A tyrosine on a helix, with arginines and a glutamate for neighbours and a proline-rich loop nearby, marks this site on a NUDIX domain-containing protein from Eubacteriales. Nothing was assayed: all structures and effects on binding are model predictions.

Target: MKTDTVVRFYKTVDPSLLKYAVIVARSGGKWVLCRHRDRHTWEVPGGHREPGEEITQAARRELYEETGAARFALSPVCVYGVSGSVNHGAENFGMLFFAEIEDFGPLPPFEIAETALRDEFPAPDCLTYPDIQPQLFRRVLRQIKEG

Starting binder: MIDVDKLDYEELKKELDEAFDRYYRSRGYDDAEISEVKESFKRFLANGAENPPSKKYDQAFQKRMLKKLLKN

Predicted starting complex, target first:
Amino acid sequence: MKTDTVVRFYKTVDPSLLKYAVIVARSGGKWVLCRHRDRHTWEVPGGHREPGEEITQAARRELYEETGAARFALSPVCVYGVSGSVNHGAENFGMLFFAEIEDFGPLPPFEIAETALRDEFPAPDCLTYPDIQPQLFRRVLRQIKEG
Amino acid sequence: MIDVDKLDYEELKKELDEAFDRYYRSRGYDDAEISEVKESFKRFLANGAENPPSKKYDQAFQKRMLKKLLKN
């Protein structure tokens, strides 16, 4: 991860620009994280929008695939954009969601090896995307905070 | 070889049910565990969000799941 990564938040963008759905998920007061089969680091559930898929549908699918969530409430928070020298200065866009998960089933047979529930969001050195994910988490906390 | 994209709804339901059985039994799951996997998937399809997707999207996801289960 390069140190020049910039995360910005937007109300809307052209929906065709939305490449990713990312979900900060909570269950029973704990944060829900996932670990990809080939990694030792943790991340929030999420992934690429598929051809023909609306962004909320992508979020719903990724949440199930990466956590086994069977019943949940899913709320859009905002658009986020990420830029840095690895993208040749180009900004890539995703939609940030918050989810409250009420019920899990078994983890389905996709790319995630493990799901974990944490009292606190992981420290940056435990994260796959340490320059991005803490900013997304803090943005969601502001949305759900009631003063 | 099954062409998943050409299955009608009733064929898709049948093939998916059988694919769950074959996939998880080959991995040592018993009948109760397989039933929980199937029920969890049904719960996700039926009421996983406050704004559930269309029937077309649900069938597309069922086909996605079937393709995944058949690859192994």
């Amino acid at each position: 991860m390069k140190t020049d990564t910039v995360v910005r938040f937007y109300k809307t963008v052209d929906p065709s620009l939305l490449k990713y759905a990312v979900i900060v998920a909570r269950s029973g007061g704990k944060w829900v994280l996932c670990r990809h089969r080939d990694r030792h680091t943790w991340e929030v559930p999420g992934g690429h929008r598929e051809p023909g898929e609306e962004i909320t549908q992508a979020a719903r699918r990724e949440l199930y695939e990466e956590t086994g969530a069977a019943r949940f409430a899913l709320s859009p928070v905002c658009v986020y954009g990420v830029s840095g020298s690895v993208n040749h200065g180009a900004e890539n866009f995703g939609m940030l969601f918050f989810a409250e998960i009420e019920d899990f089933g078994p983890l389905p047979p996709f790319e995630i090896a493990e799901t974990a529930l944490r009292d606190e969001f992981p420290a940056p050195d435990c994260l796959t995307y340490p320059d991005i994910q803490p900013q997304l988490f803090r943005r969601v906390l502001r949305q759900i905070k009631e003063g | 070889m099954i062409d998943v994209d050409k299955l009608d709804y009733e064929e898709l339901k049948k093939e998916l049910d059988e694919a769950f059985d074959r996939y998880y039994r080959s991995r040592g799951y018993d009948d109760a565990e397989i039933s929980e996997v199937k029920e969890s998937f049904k719960r996700f399809l039926a009421n996983g969000a406050e704004n559930p997707p269309s029937k077309k999207y649900d069938q597309a996801f069922q086909k996605r799941m079937l393709k995944k289960l058949l690859k192994n």

The binder was a 72-residue, three-helix minibinder. Each mutant was made from, and compared with, the best design so far, called the template. Mutations always refer to the binder.

## Mutant 1

Y24I, N47M and Y57R came first. Binder Y24 had grazed target P108 and P109, N47 had grazed target A70 to F72, and Y57 had hydrogen-bonded to target E53 and Q57. With these mutations, the binder was predicted to grip far more loosely than the template. I24 and M47 packed more closely in a shifted pose, but R57 hardly reached the target, possibly outweighing those gains.

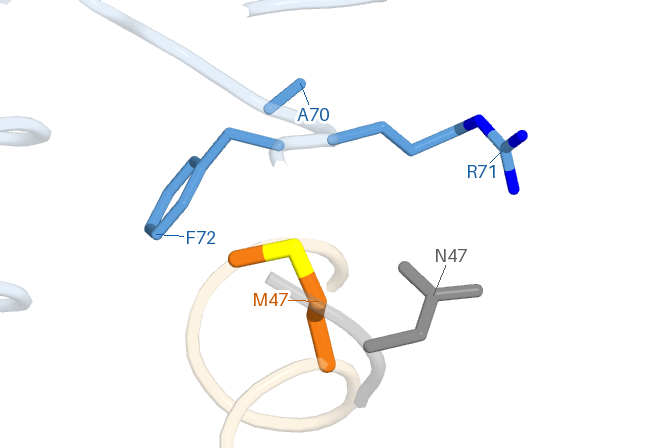
N47M beside target A70, R71 and F72, with the old side chain gray, the new orange and target residues blue. In every panel, a dashed line is a polar contact in that particular model; only those that persist from model to model count as bonds in the text.

## Mutant 2

E50A changed a loop residue with no steady contact, and K68R a lysine that lay on target P109 and F110 and paired with E111. Together they conferred improved predicted binding and were carried forward. The pose shifted, and R68 bridged target E65 as well as E111. Arginine's broad charged group may suit these acids, though E50A could also have contributed.

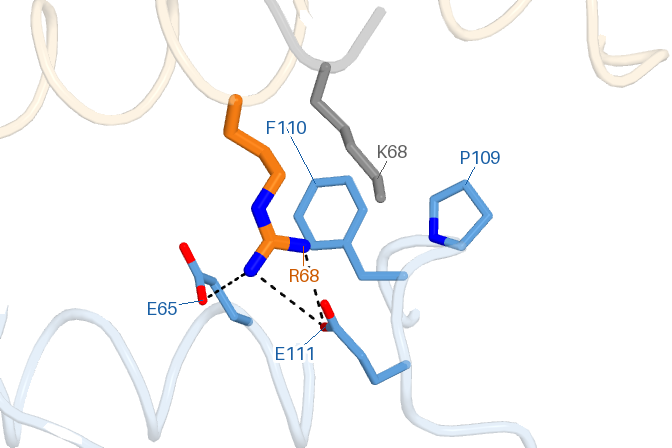
K68R with target E65, P109, F110 and E111.

## Mutant 3

N47L, A50W and F61G were combined. Binder N47 had touched target R71 and hydrogen-bonded to the F72 backbone, A50 had been free, and F61 had rested on target R61. This form performed worse than the template in the model. The binder moved, with L47 on target F72 and W50 on Q57, but these contacts apparently could not replace the hydrogen bond and the ring.

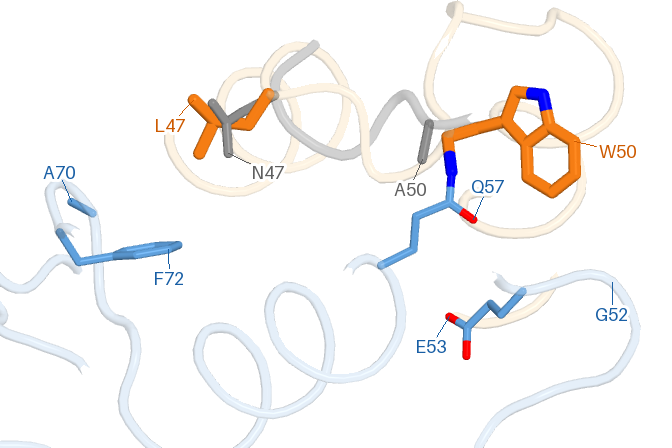
N47L and A50W near target Q57 and F72, with the old binder laid onto the new pose.

## Mutant 4

V37R altered a contact with target P106, N47Y the contact with target R71 and F72, and K56E a residue off the interface. Once these were made, the binder was expected to grip more tightly, and it became the template. R37 stayed on target P106, Y47 lay against R71, and binder G48 gained a backbone hydrogen bond with target A70. Tyrosine stacks well on arginine, but no mutation was isolated.

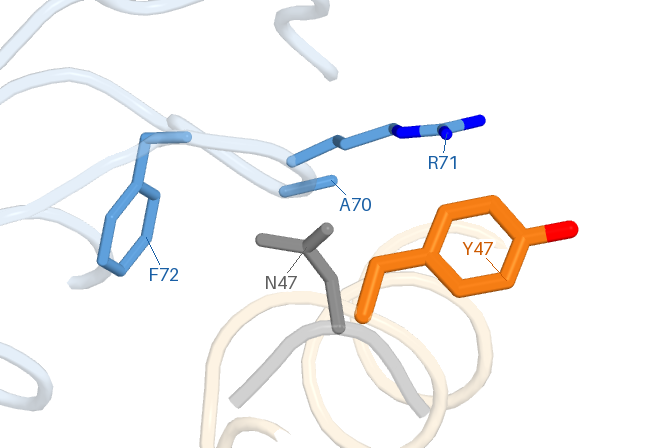
N47Y with target A70, R71 and F72.

## Mutant 5

D30T changed a loop residue without steady contacts, and E36A shortened a side chain resting on target P106. Judged against the template, the pair greatly diminished predicted binding. A36 scarcely reached the proline, and the pose shifted, perhaps for want of that packing.

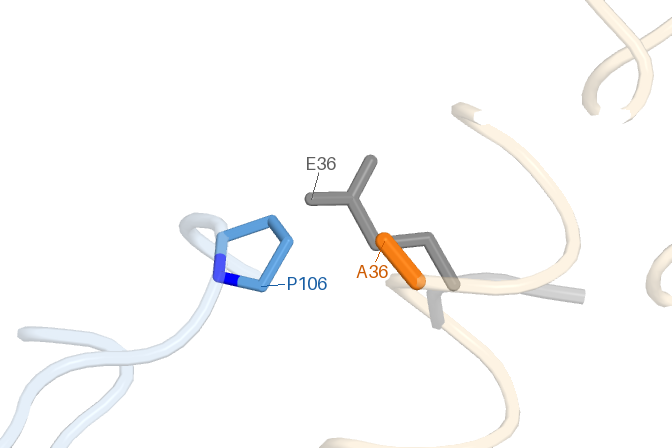
E36A beside target P106.

## Mutant 6

F44L, R64K and R68L were made together. Binder F44 had packed against target R60, Y64 and F72, while R64 had paired with target E50 and E53, and R68 with E65 and E111. This form was predicted to perform far worse. No reliable pose emerged, plausibly because the aromatic packing and the salt bridges were disturbed at once.

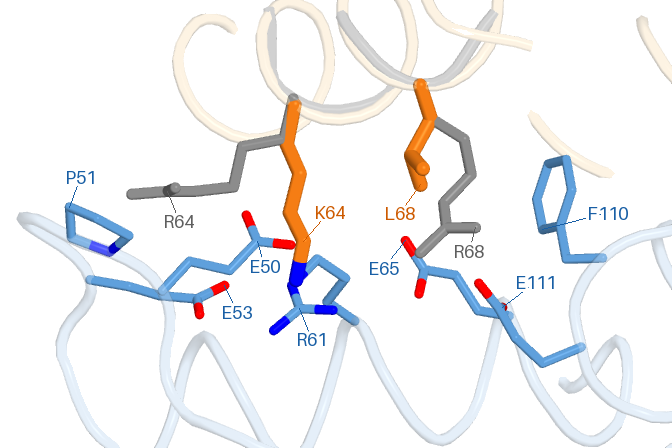
R64K and R68L near target E50, E53, E65 and E111, laid onto the template's pose.

## Mutant 7

F44L returned with G48Y and L69Y. Binder G48 had made backbone hydrogen bonds to target R60 and A70, and L69 had touched target F110. The modelled grip was far looser than the template's. The binder could not be placed with confidence; besides the loss of the F44 ring, tyrosine may have crowded the close approach that glycine allowed.

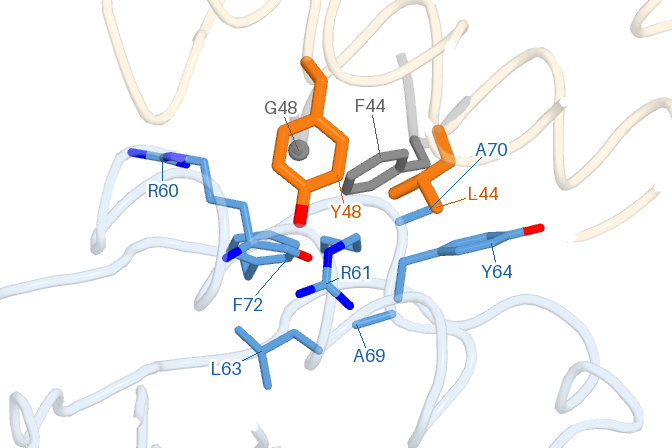
F44L and G48Y near target R60, Y64, A70 and F72, laid onto the template's pose.

## Mutant 8

S40G removed a side chain that brushed target Y64, G68, A70, G105 and P106, and S54T changed a non-contacting loop residue. They conferred much weaker predicted binding. G40 brushed only target Y64. So small a contact change hardly explains this, though glycine may have destabilized helix 2.

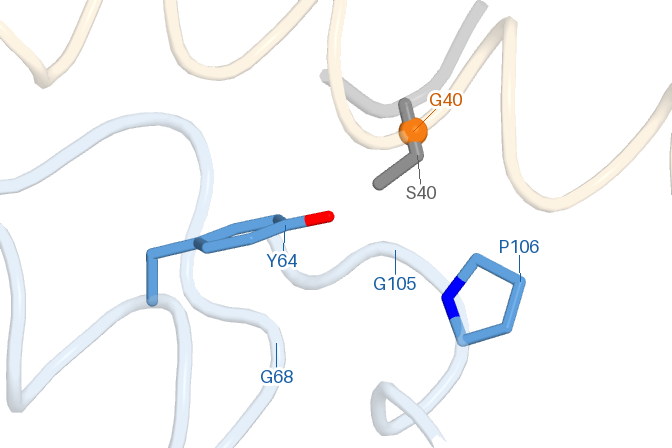
S40G among target Y64, G68, G105 and P106.

## Mutant 9

R43K, F44P and A49E altered the salt bridge to target D103, the ring against target Y64, and a light touch on target R60, respectively. This form performed far worse in the model. E49 paired with target R60, but K43 and P44 lost steady contact as the pose moved. Proline probably distorted helix 2.

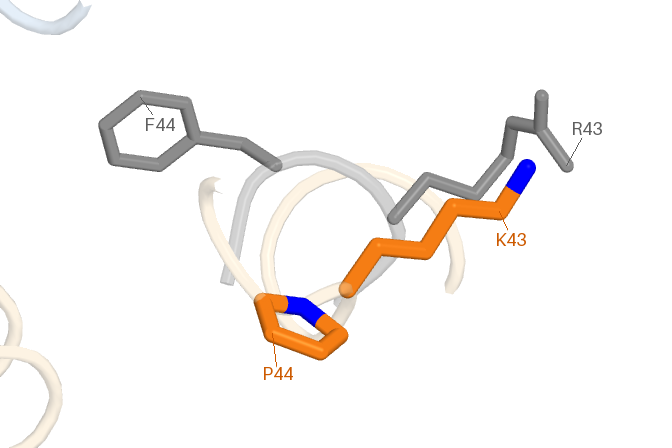
F44P and R43K, with the old binder laid onto the new pose and no target residue close enough to draw.

## Mutant 10

E36P, Y47W and M65Q replaced residues lying on target P106, on R71, and on Y64 and F110, respectively. The binder was then expected to grip far more loosely. Its placement was uncertain, leaving no contacts to interpret, but a helical proline and a polar amide between aromatic rings were both plausible liabilities.

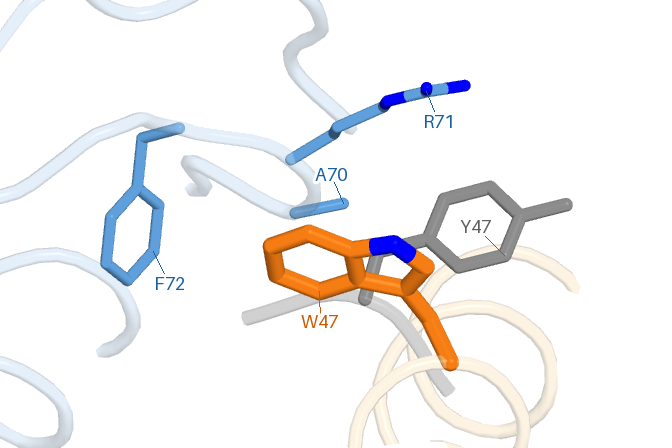
Y47W near target A70, R71 and F72, laid onto the template's pose.

## Mutant 11

F41Q, G48R and R64H changed a ring on target Y64, the glycine bonded to target R60 and A70, and the arginine bridging target E50 and E53. Predicted binding was greatly diminished, with no dependable pose. Arginine may not fit at 48, and the shorter, mostly neutral histidine probably could not replace the salt bridges.

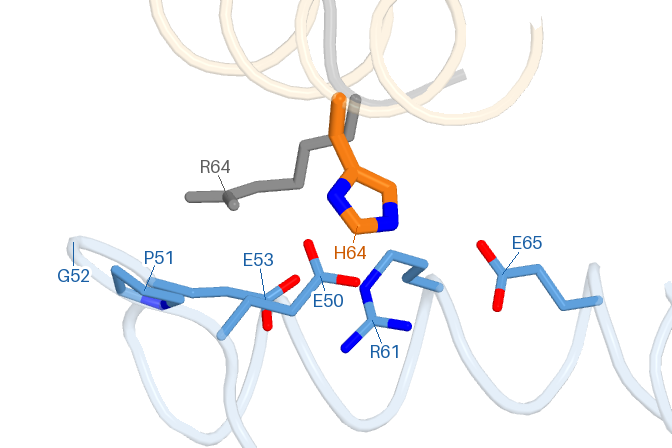
R64H near target E50, P51 and E53, laid onto the template's pose.

## Mutant 12

Y23S, R37F and Y47I replaced residues touching target F110, P106 and R71, respectively. The computed performance was far below the template's. F37 reached target P106 and P109, and I47 still met R71, but S23 lost contact. The missing ring at 23 may have mattered, as may the one at 47.

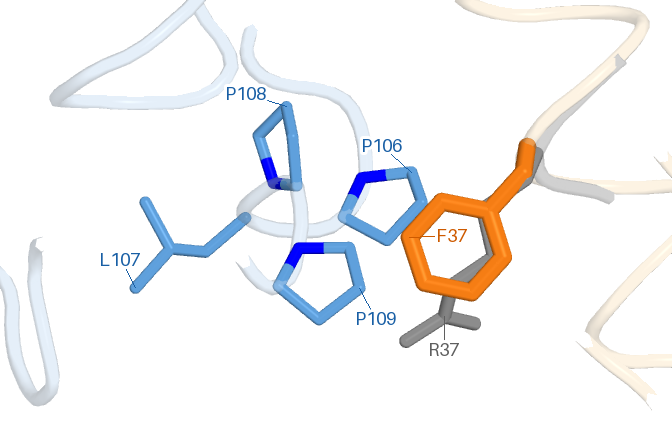
R37F beside target P106 to P109.

## Mutant 13

F41W enlarged the ring on target Y64, and Y57F removed the hydroxyl from a residue that hydrogen-bonded to target E54 and lay on Q57. Afterwards the predicted grip was looser. W41 kept its contact, whereas F57 only skimmed target Q57, suggesting that the hydroxyl had helped seat the ring.

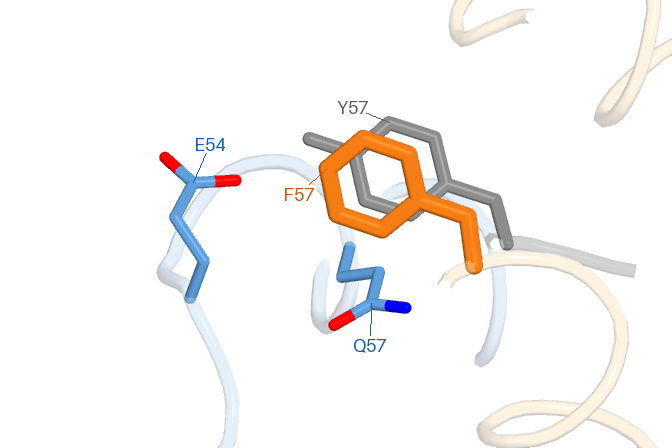
Y57F with target E54 and Q57.

## Mutant 14

Y57Q changed the same tyrosine, and R68F replaced the arginine that bridged target E65 and E111 and touched F110. Together they reduced predicted binding. In a shifted pose, binder Q57 packed against target Q57, and F68 against target P109 and F110. That packing seemingly fell short of replacing the lost polar bonds.

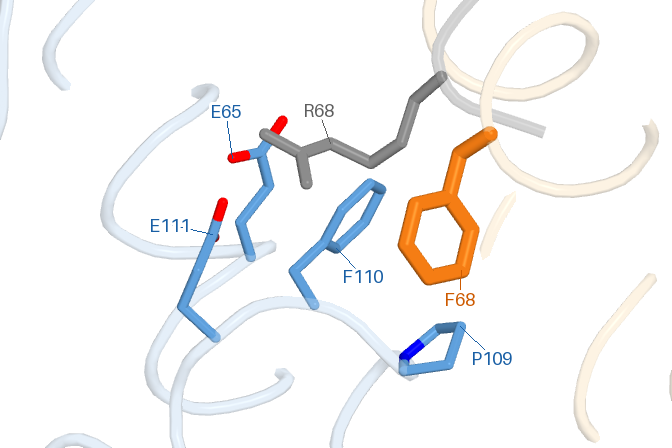
R68F with target E65, P109, F110 and E111.

## Mutant 15

R27E changed a residue grazing target P109, F44I the ring on target R60, Y64 and F72, and Y57F the hydrogen-bond partner of target E54. This form was predicted to perform far worse. E27 lost contact, I44 no longer reached target R60, and F57 lay on target Q57 and R60. Binder G48 also lost its bond to target A70, so isoleucine may have seated helix 2 less well.

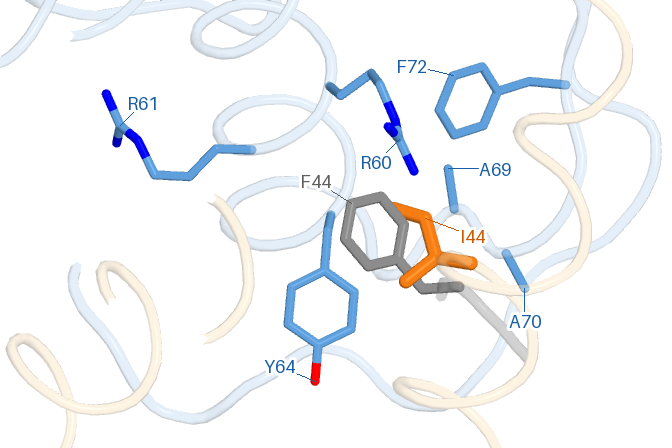
F44I with target R60, Y64 and F72.

## Mutant 16

R37A trimmed a residue on target P106, and R43F removed the partner of target D103. The binder was then modelled to grip far more loosely. The pose shifted, with A37 still on the proline and F43 on target A70 and R71. The lost salt bridge was a plausible cause.

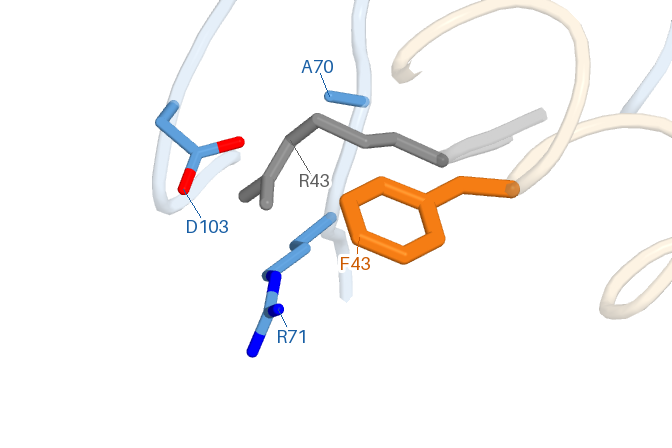
R43F with target A70, R71 and D103.

## Mutant 17

Y24M replaced a ring on target P109, and R68N shortened the arginine spanning target E65 and E111. They conferred diminished predicted binding. M24 kept its contact, but N68 only grazed target E50 and E65, probably offering neither charge pairing nor enough packing.

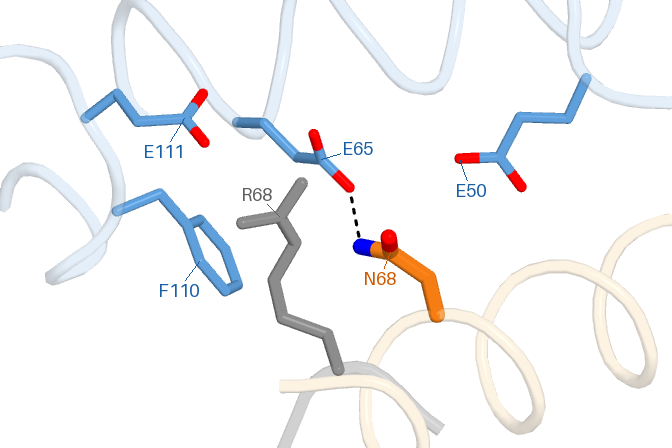
R68N with target E50, E65, F110 and E111.

## Mutant 18

Y23F, M65W and R68Y changed residues that all touched target F110; M65 had also met target Y64, and R68 had bridged target E65 and E111. This form performed on a par with the template in the model and was not kept. The pose shifted, and F23 lay on target P109. W65 covered target Y64 and P108 to F110 and hydrogen-bonded to E65, while Y68 packed on the same loop and bonded to the P109 backbone. These contacts may have offset the lost salt bridges.

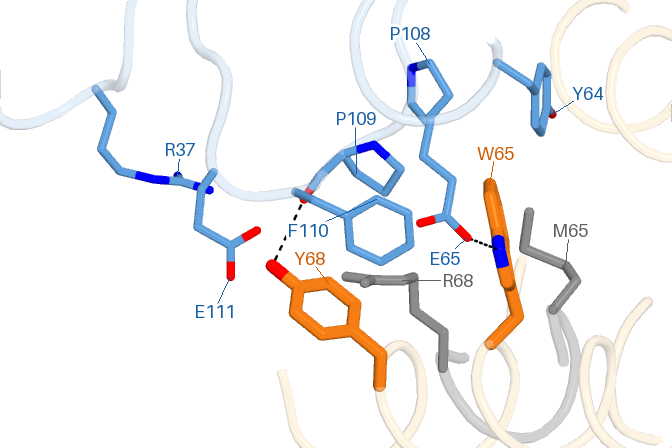
M65W and R68Y with target Y64, E65 and P108 to E111.

## The resulting design

Mutant 4 was the best overall, carrying V37R, N47Y, E50A, K56E and K68R. It was predicted to bind far better than the start, with a confidently modelled interface.

Final binder: MIDVDKLDYEELKKELDEAFDRYYRSRGYDDAEISERKESFKRFLAYGAANPPSKEYDQAFQKRMLKRLLKN

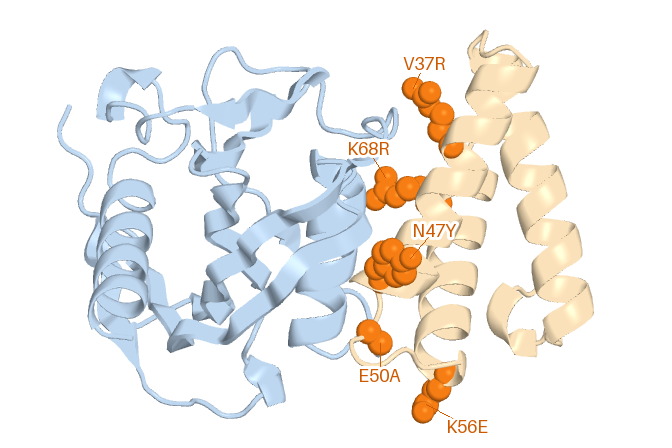
The final complex, with the target pale blue, the binder pale orange and side chains that differ from the start as orange spheres.

## What the target wants

Because mutations came in groups, single-position preferences remain inferences. The predictions favored nonpolar cover for target Y64 from binder F41, F44 and M65; every mutant lacking F44 fared far worse. Nearby, they favored tyrosine at 47 against target R71 and glycine at 48 for close backbone contact.

Along the target's P106 to F110 loop, they favored an aromatic ring at binder 23 and packing from E36 and R37. Target acids were best met by binder R43 (D103), R64 (E50 and E53), R68 (E65 and E111) and the Y57 hydroxyl (E54). Tyrosine at 68 broke even in the company of F23 and W65.

The predictions argued against proline or new glycine in helix 2, bulk at 48, and giving up salt bridges without substantial packing and hydrogen bonds in return.